Mutating a nanobody against a MarR-type helix-turn-helix protein

A proline sits where a helix gives way to a loop in the target, an HTH marR-type domain-containing protein from unclassified Planctomycetota. The binder is a nanobody, numbered sequentially rather than by an antibody scheme. Every structure and binding effect here is computed, not measured.

Target: MSREETIRQLARQVFELTKRTWFHSQREKFKGGYDLSESEFLALDALEPVPSLSVGELRRHVGVLPAQMSRVLKALEQRYDEKLVLCSINPKDKRKVDVSITPRGRRAVDAYRKAKIAASMRALGSLSSTDLANLSAILRKVGPALDKGPPGTDA

Starting nanobody: QVQLVESGGGLVQAGGSLRLSCAASGRTDDVYWYGWFRQAPGKEREIVGAIASSGSFIYYADSVRGRVTISRDYAQNTVYLQMNSLKPEDTAVYYCAATERRISPRGGTPEDYDYWGQGTQVTVSS

Computed backbone of the complex, before any changes:
């Protein structure tokens, strides 16, 4: 088997593992508190480091159509007994709406992250200490390569 | 209580490249932003770029846009500044900074940052 075939096969296995982890994370969320959708999580995640974003800015980060963004924000604002976001008219441009995360929204994002990590911890918990050390070393090599982007597409 | 240690500075010829590293330690879980700043002799400290700790936002100042890249190694909790096509005007002390404040996507100002490294000298010769 060529090096190229080996890399392709491993990439497929990583993709399949990611899908399995996602599936188990979804089941764990149904047992926990907040049941955030992926789009709801991505919106809260984008809002967490900033005081606010306009709806347009937020939509571009989440990668959804305007109608879907409106539904996500309505759910986050009206979900349960506490708002996860606050929406207000932009003081510099009254046509724009600014969105900010609430303290309850930050707790919801933290809970979502903990549920995702818990599924991965279960999967990794079956590995020996030697296997964990080897995997950690491999991830240190692969992670930075992903951040560099594909060759030949840059200036 | 966040400690920041810069490394990778030095003397480089104009047109050359240099990568700065900032190792973060301490209570880094609450950090929202890491920033790179620089201060040339007789000048005010200015932003070079900033990255949200989650990676969701990256900002570059106009004076360096297209010539620098900020990245993170989350496993080692290290922030990098890759500088290319260096000019004599890039000569400065470069500082890594961190803040627990939520700031605009444009990376804020020096007053927004709570923690600072000691700085590393970059000198670009003609």
């Amino acid at each position: 088997m060529s090096r190229e075939e080996t890399i392709r096969q491993l990439a497929r296995q990583v993709f399949e593992l990611t899908k399995r982890t996602w599936f188990h994370s979804q089941r764990e969320k149904f047992k926990g508190g907040y049941d955030l959708s992926e789009s709801e999580f991505l919106a809260l995640d984008a809002l967490e480091p900033v005081p606010s974003l306009s709806v347009g800015e937020l939509r571009r980060h989440v990668g959804v159509l305007p109608a879907q963004m409106s539904r996500v924000l309505k759910a986050l604002e009206q979900r349960y007994d506490e708002k996860l976001v606050l929406c207000s008219i932009n003081p510099k441009d009254k046509r724009k709406v600014d969105v900010s995360i609430t303290p309850r929204g930050r707790r919801a994002v933290d809970a979502y992250r903990k549920a995702k990590i818990a599924a991965s911890m279960r999967a990794l918990g079956s590995l020996s200490s030697t296997d964990l050390a080897n995997l950690s070393a491999i991830l240190r090599k692969v992670g930075p390569a992903l951040d560099k982007g594909p060759p030949g597409t840059d200036a | 209580q966040v400690q920041l240690v810069e490394s990778g500075g030095g003397l480089v010829q104009a047109g050359g490249s240099l990568r700065l590293s900032c190792a973060a330690s301490g209570r880094t879980d609450d950090v929202y932003w890491y920033g790179w700043f620089r201060q040339a002799p007789g000048k005010e400290r200015e932003i070079v770029g900033a990255i949200a700790s989650s990676g969701s936002f990256i900002y570059y100042a106009d004076s360096v846009r297209g010539r620098v890249t900020i990245s993170r190694d989350y496993a080692q909790n290290t922030v990098y500044l890759q500088m290319n096509s260096l000019k004599p005007e890039d000569t400065a002390v470069y500082y890594c900074a961190a803040t627990e404040r939520r700031i605009s996507p444009r990376g804020g100002t020096p007053e927004d940052y709570d923690y600072w490294g000691q700085g590393t000298q970059v000198t670009v010769s003609s």

That proline is the target's Pro49. Binder residues Tyr32 and Trp33 (CDR1), Ala52 and Phe57 (CDR2), and Arg102 and Ile103 (CDR3) all touch it. Each mutant is compared with the parent, the best design so far. Mutations are always in the binder.

Problem: Are Tyr32 to Lys and Asp112 to Asn bad news for predicted binding?

Solution: Yes, it suffers. The parent's Tyr32 rests against the target's Glu48 and Pro49, while Asp112 in CDR3 has no lasting contact. Lysine might pair with Glu48, but the mutant cannot be placed reliably, so the cause is unclear.

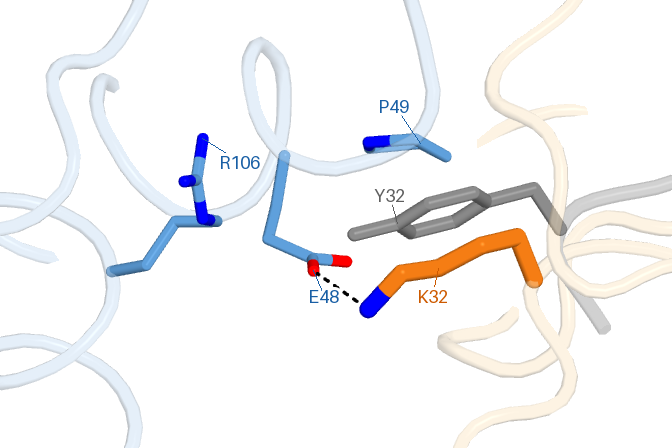
Tyr32 to Lys near Glu48, Pro49 and Arg106, with the old side chain gray, the new one orange and target residues blue. Throughout, dashed lines are the polar contacts of just the one model drawn; some don't hold up in repeat predictions, and the text doesn't count them.

Problem: Keep, cut or indifferent on Arg102 to Pro with Ser104 to Thr?

Solution: Cut; predicted binding worsens. Arg102 hydrogen-bonds to the target's backbone at Glu48 and Val50 and lies along Pro49, Val50 and Pro51, whereas Ser104 only grazes Pro51. Proline cannot donate hydrogen bonds, which may be why no dependable arrangement emerges.

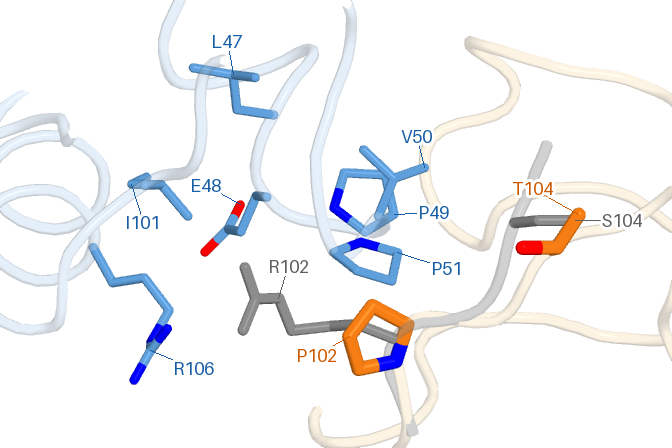
Arg102 to Pro and Ser104 to Thr, overlaid on the parent's pose near target residues Glu48 to Pro51.

Problem: Do Arg102 to Gln and Ile103 to Phe make a better binder?

Solution: No, a worse one is predicted, with an uncertain position. Glutamine can donate hydrogen bonds but has less reach than arginine. Ile103 bonds to the target's Pro49 backbone to backbone, and a bulky ring could disturb that alignment. Either mutation may be responsible.

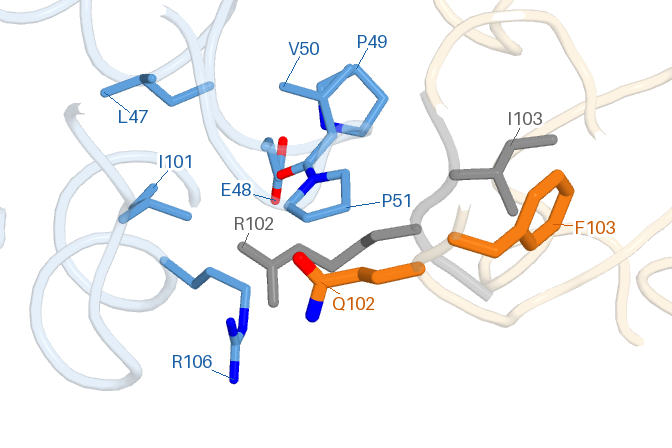
Arg102 to Gln and Ile103 to Phe, overlaid on the parent's pose near target residues Glu48 to Pro51.

Problem: Does predicted binding survive Phe57 to Ser, Arg102 to Val and Pro105 to Tyr intact?

Solution: No, it weakens, and the complex is unresolved. Phe57 covers the target's Pro49, Val50, Leu53 and His61, a largely nonpolar patch that serine is too small to span. Valine cannot make Arg102's side-chain hydrogen bonds, and tyrosine replaces a compact proline lying against Val50. Their effects cannot be separated.

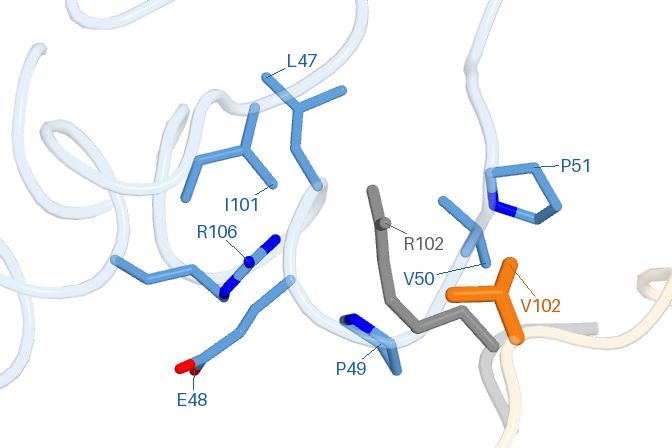
Arg102 to Val, overlaid on the parent's pose near target residues Glu48 to Pro51.

Problem: Are Tyr32 to Arg and Ile58 to Leu bad news for predicted binding?

Solution: No, good news: it rises, and this mutant becomes the parent. Arg32 gives up tyrosine's contact with the target's Pro49 but forms a salt bridge with Glu48, despite the like charge of Arg106 nearby. The binder's Arg102 also settles against Glu48. Position 58 in CDR2 stays clear of the target, so the bridge is the likelier cause. The Lys32 mutant fared worse, suggesting that arginine's shape matters or that the accompanying Asn112 did harm.

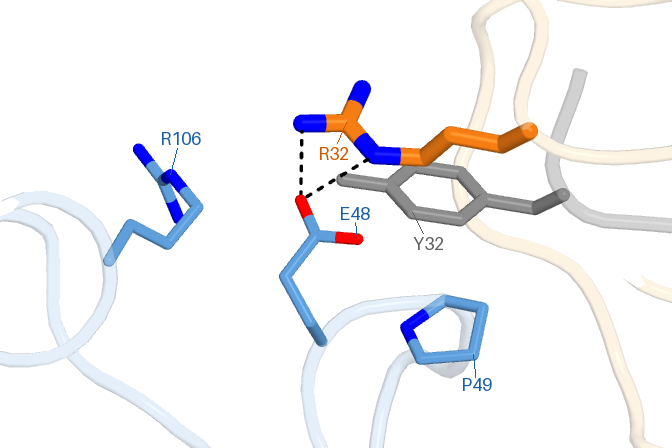
Tyr32 to Arg near the target's Glu48, Pro49 and Arg106.

Problem: Keep, cut or indifferent on Ser56 to Glu, Phe57 to Leu and Ile103 to Met?

Solution: Cut; predicted binding worsens greatly, leaving no trustworthy placement. Ser56's backbone bonds to the target's His61, and glutamate there may be repelled by Asp45. Leucine offers less surface than Phe57 to the nonpolar patch, and methionine puts a more flexible side chain where CDR3 bonds to Pro49.

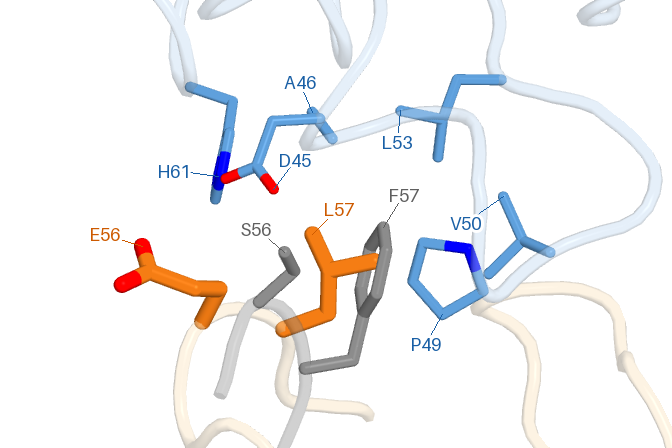
Phe57 to Leu and Ser56 to Glu near the target's Asp45, Pro49, Val50 and His61.

Problem: Do Phe57 to Trp and Ile103 to Phe make a better binder?

Solution: No, a far worse one is predicted. Both mutations add bulk beside the target's Pro49, one at the nonpolar patch and one at the backbone bond. With no credible geometry, this mutant alone cannot show which matters, though Phe103 has now appeared in two setbacks.

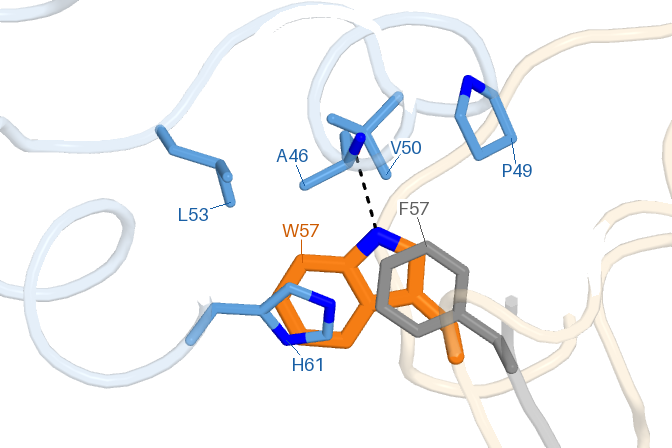
Phe57 to Trp near the target's Ala46, Pro49, Val50, Leu53 and His61.

Problem: Does predicted binding survive Ala52 to Leu, Ser56 to Asp and Ile103 to Lys intact?

Solution: No, it weakens sharply, and the nanobody finds no definite seat. Ala52 sits against the target's Pro49, where leucine may not fit. Aspartate again brings negative charge toward Asp45, and lysine charges a nonpolar position at the backbone bond. Any of these could contribute.

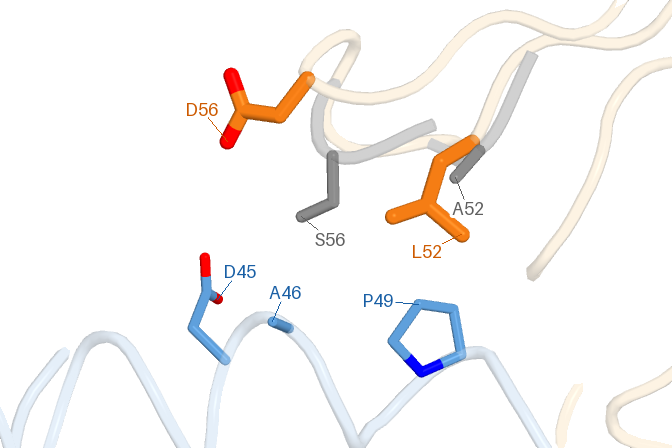
Ser56 to Asp and Ala52 to Leu, overlaid on the parent's pose near the target's Asp45, Ala46 and Pro49.

Problem: Are Arg102 to Met and Pro105 to Met bad news for predicted binding?

Solution: Yes, it suffers, and the docking is uncertain. Methionine mimics arginine's long stem but cannot donate its hydrogen bond to the target's Val50 backbone. Losing Pro105, which also touches Val50, may loosen CDR3.

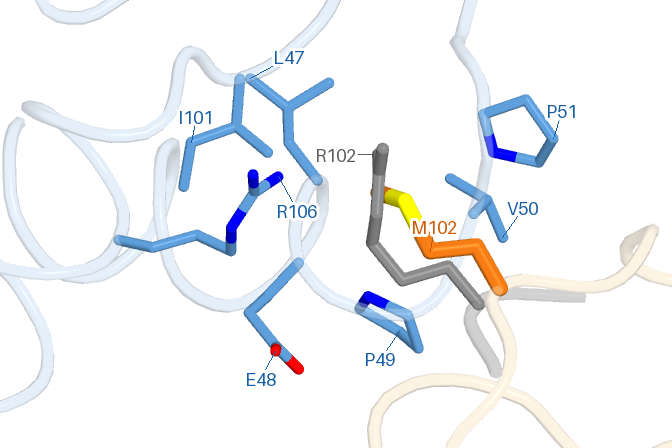
Arg102 to Met near target residues Glu48 to Pro51 and Arg106.

Problem: Keep, cut or indifferent on Phe57 to Trp with Ile103 to Leu?

Solution: Keep; predicted binding improves greatly, giving a new parent. Trp57 retains phenylalanine's contacts, extends to the target's Ala46 and hydrogen-bonds to its backbone, which a phenyl ring cannot do. Leu103 preserves the backbone bond with Pro49. The binder's Ser56 gains contact and a hydrogen bond with Asp45, although Arg102 stops leaning on Glu48 and framework Arg19 nears the target's like-charged Arg140.

The earlier Trp57 mutant differs only in having Phe103, so that position decides between the two outcomes, perhaps because the ring is too bulky. How Trp57 and Leu103 share the gain is unknown.

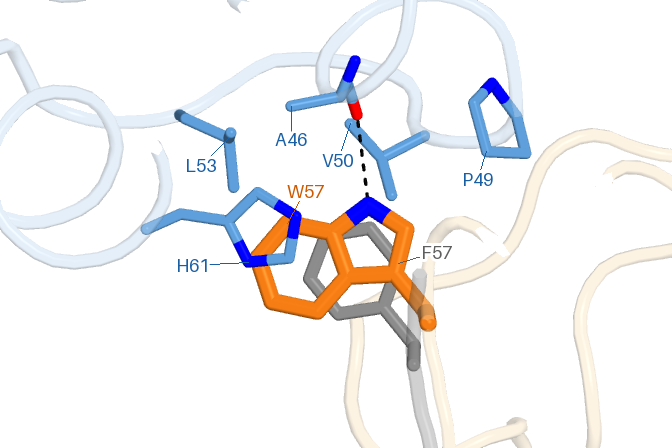
Phe57 to Trp beside the target's Ala46, Pro49, Val50, Leu53 and His61.

Problem: Do Ser54 to Arg and Trp57 to Leu make a better binder?

Solution: No, a far worse one is predicted, without a settled orientation. Ser54 in CDR2 only brushes the target's Asp45 and Arg113, and arginine there could be repelled by the latter. Leucine lacks both Trp57's broad face and its donor for the Ala46 backbone.

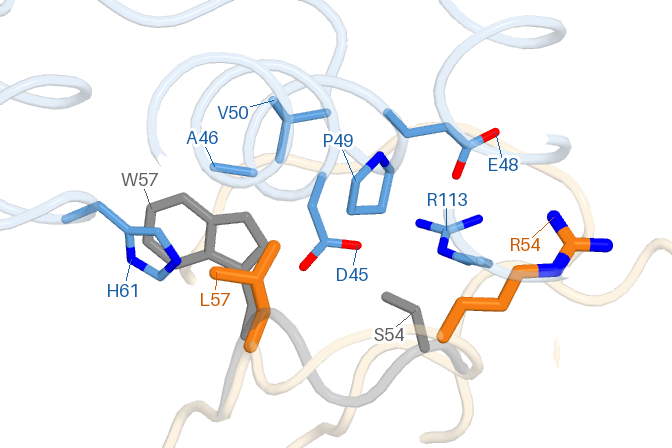
Trp57 to Leu and Ser54 to Arg, overlaid on the parent's pose near the target's Asp45, Ala46, His61 and Arg113.

Problem: Does predicted binding survive Trp33 to Tyr and Arg102 to Lys intact?

Solution: No, it weakens greatly, and no firm complex is found. Trp33 touches the target's Pro49 and bonds to its backbone, while tyrosine would put its donor elsewhere. Lysine keeps Arg102's charge but not the flat, branched tip that bonds to the backbone at Glu48. Conservative mutations may still miss the required geometry.

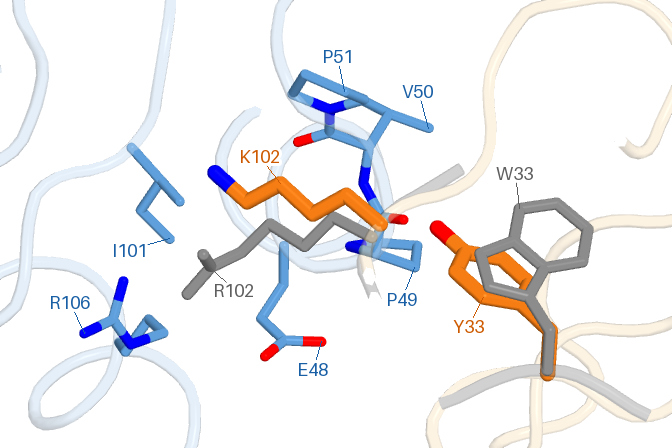
Arg102 to Lys and Trp33 to Tyr, overlaid on the parent's pose near target residues Glu48 to Pro51.

Problem: Are Arg32 to Gly and Leu58 to Arg bad news for predicted binding?

Solution: Yes, it suffers. Gly32 loses the salt bridge to the target's Glu48 and merely skims Pro49. Arg58 forms a new bridge with Asp147, which leucine hardly reached, but the binder's Trp57 no longer rests on Ala46, nor its Thr69 on Pro144. A peripheral bridge apparently does not repay these losses.

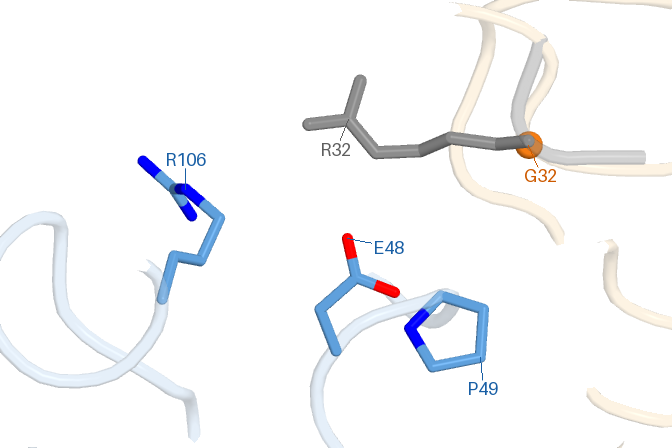
Arg32 to Gly near the target's Glu48, Pro49 and Arg106.

Problem: Keep, cut or indifferent on Tyr34 to Phe, Ser54 to His and Leu58 to Thr?

Solution: Keep; predicted binding improves, and all three pass into the new parent. His54 lies against the target's Arg113 and hydrogen-bonds to it, where serine made only a glancing contact. Neutral histidine can accept a bond from arginine without charge repulsion. The binder's Gly55 backbone gains bonds to Asp45 and His61, while Ser56 loses its bond to Asp45. Trp33 rests less closely on Pro49, and Arg19's unfavorable approach to Arg140 disappears. Phe34 and Thr58 make no lasting contact, so His54 is the likeliest contributor, though it is not tested alone.

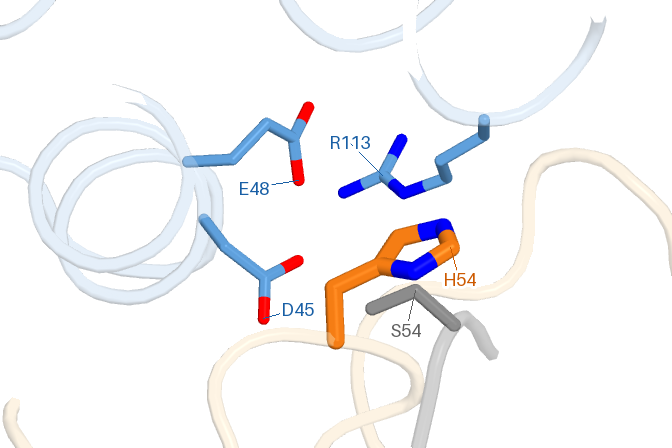
Ser54 to His near the target's Asp45, Glu48 and Arg113.

Problem: Do Ala52 to Val and Pro105 to Thr make a better binder?

Solution: No, a worse one is predicted. Val52 still touches the target's Pro49, but Thr105 scarcely reaches Val50 and Leu53, against which proline sat snugly. Gly55 loses its bonds to Asp45 and His61, although Ser56 gains one to His61. Thinner nonpolar contact and a shifted CDR2 may both cost something.

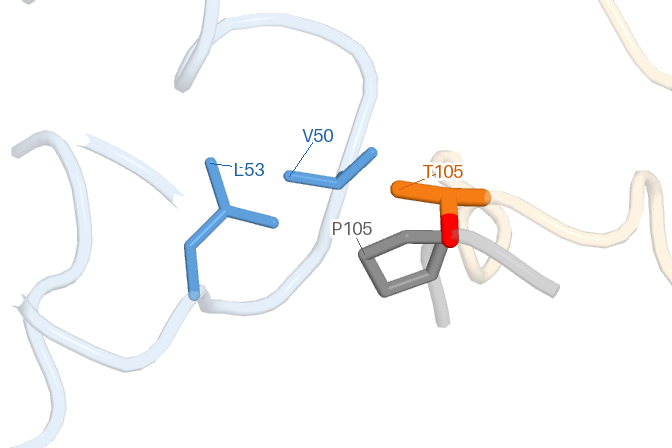
Pro105 to Thr near the target's Val50 and Leu53.

Problem: Does predicted binding survive Arg102 to Val, Leu103 to Ile and Ser104 to Leu intact?

Solution: No, it weakens drastically, and the placement is unreliable. Earlier parents bond to the target's Pro49 with Ile103, and Ser104 is only lightly in touch with Val50 and Pro51. Suspicion falls mostly on losing Arg102's bonds to Glu48 and Val50, though a bulky Leu104 could also interfere.

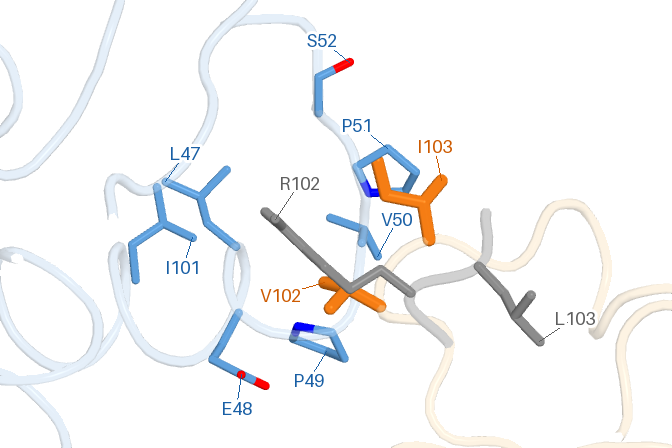
Arg102 to Val and Leu103 to Ile, overlaid on the parent's pose near target residues Glu48 to Pro51.

Problem: Are His54 to Glu and Arg102 to Met bad news for predicted binding?

Solution: Yes, it suffers badly, with no convincing complex. Glutamate could pair with the target's Arg113, as histidine's replacement, but would also approach the acidic Asp45. Methionine again removes Arg102's side-chain bonds to the target's backbone, so glutamate cannot be judged separately.

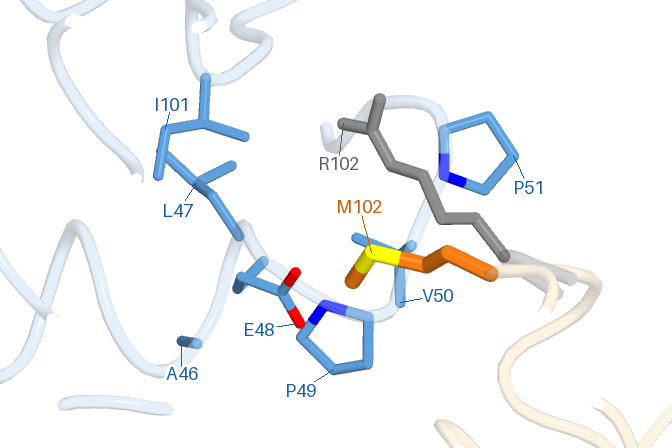
Arg102 to Met, overlaid on the parent's pose near target residues Glu48 to Pro51.

The best design overall carries Arg32, Phe34, His54, Trp57, Thr58 and Leu103. Its predicted binding is far better than the start's, with moderate confidence in the modelled interface.

Final nanobody: QVQLVESGGGLVQAGGSLRLSCAASGRTDDVRWFGWFRQAPGKEREIVGAIASHGSWTYYADSVRGRVTISRDYAQNTVYLQMNSLKPEDTAVYYCAATERRLSPRGGTPEDYDYWGQGTQVTVSS

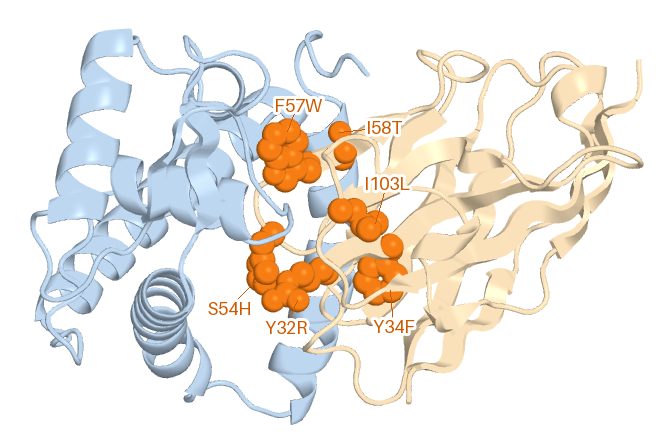
The final complex, with the target pale blue, the binder pale orange and side chains that differ from the start as orange spheres.

The predictions favor a binder that hydrogen-bonds to the target's exposed backbone around Pro49, using Trp33, Arg102 and the backbone of Leu103. Every mutant lacking Arg102 fares worse, though each carries other mutations too. They also favor a large aromatic with a donor, Trp57, covering Val50, Leu53 and His61 and bonding to Ala46, with compact Ala52 against Pro49 and Pro105 against Val50 and Leu53. Around the edge, Arg32 pairs with the target's Glu48, His54 with Arg113, the Gly55 backbone with Asp45 and His61, and unchanged framework Asp73 with Arg140.

In the binder, the clearest thing to avoid is phenylalanine at 103. More tentatively, the predictions argue against replacing Arg102 or Pro105, shrinking position 57, enlarging position 52, or putting an acid at 56.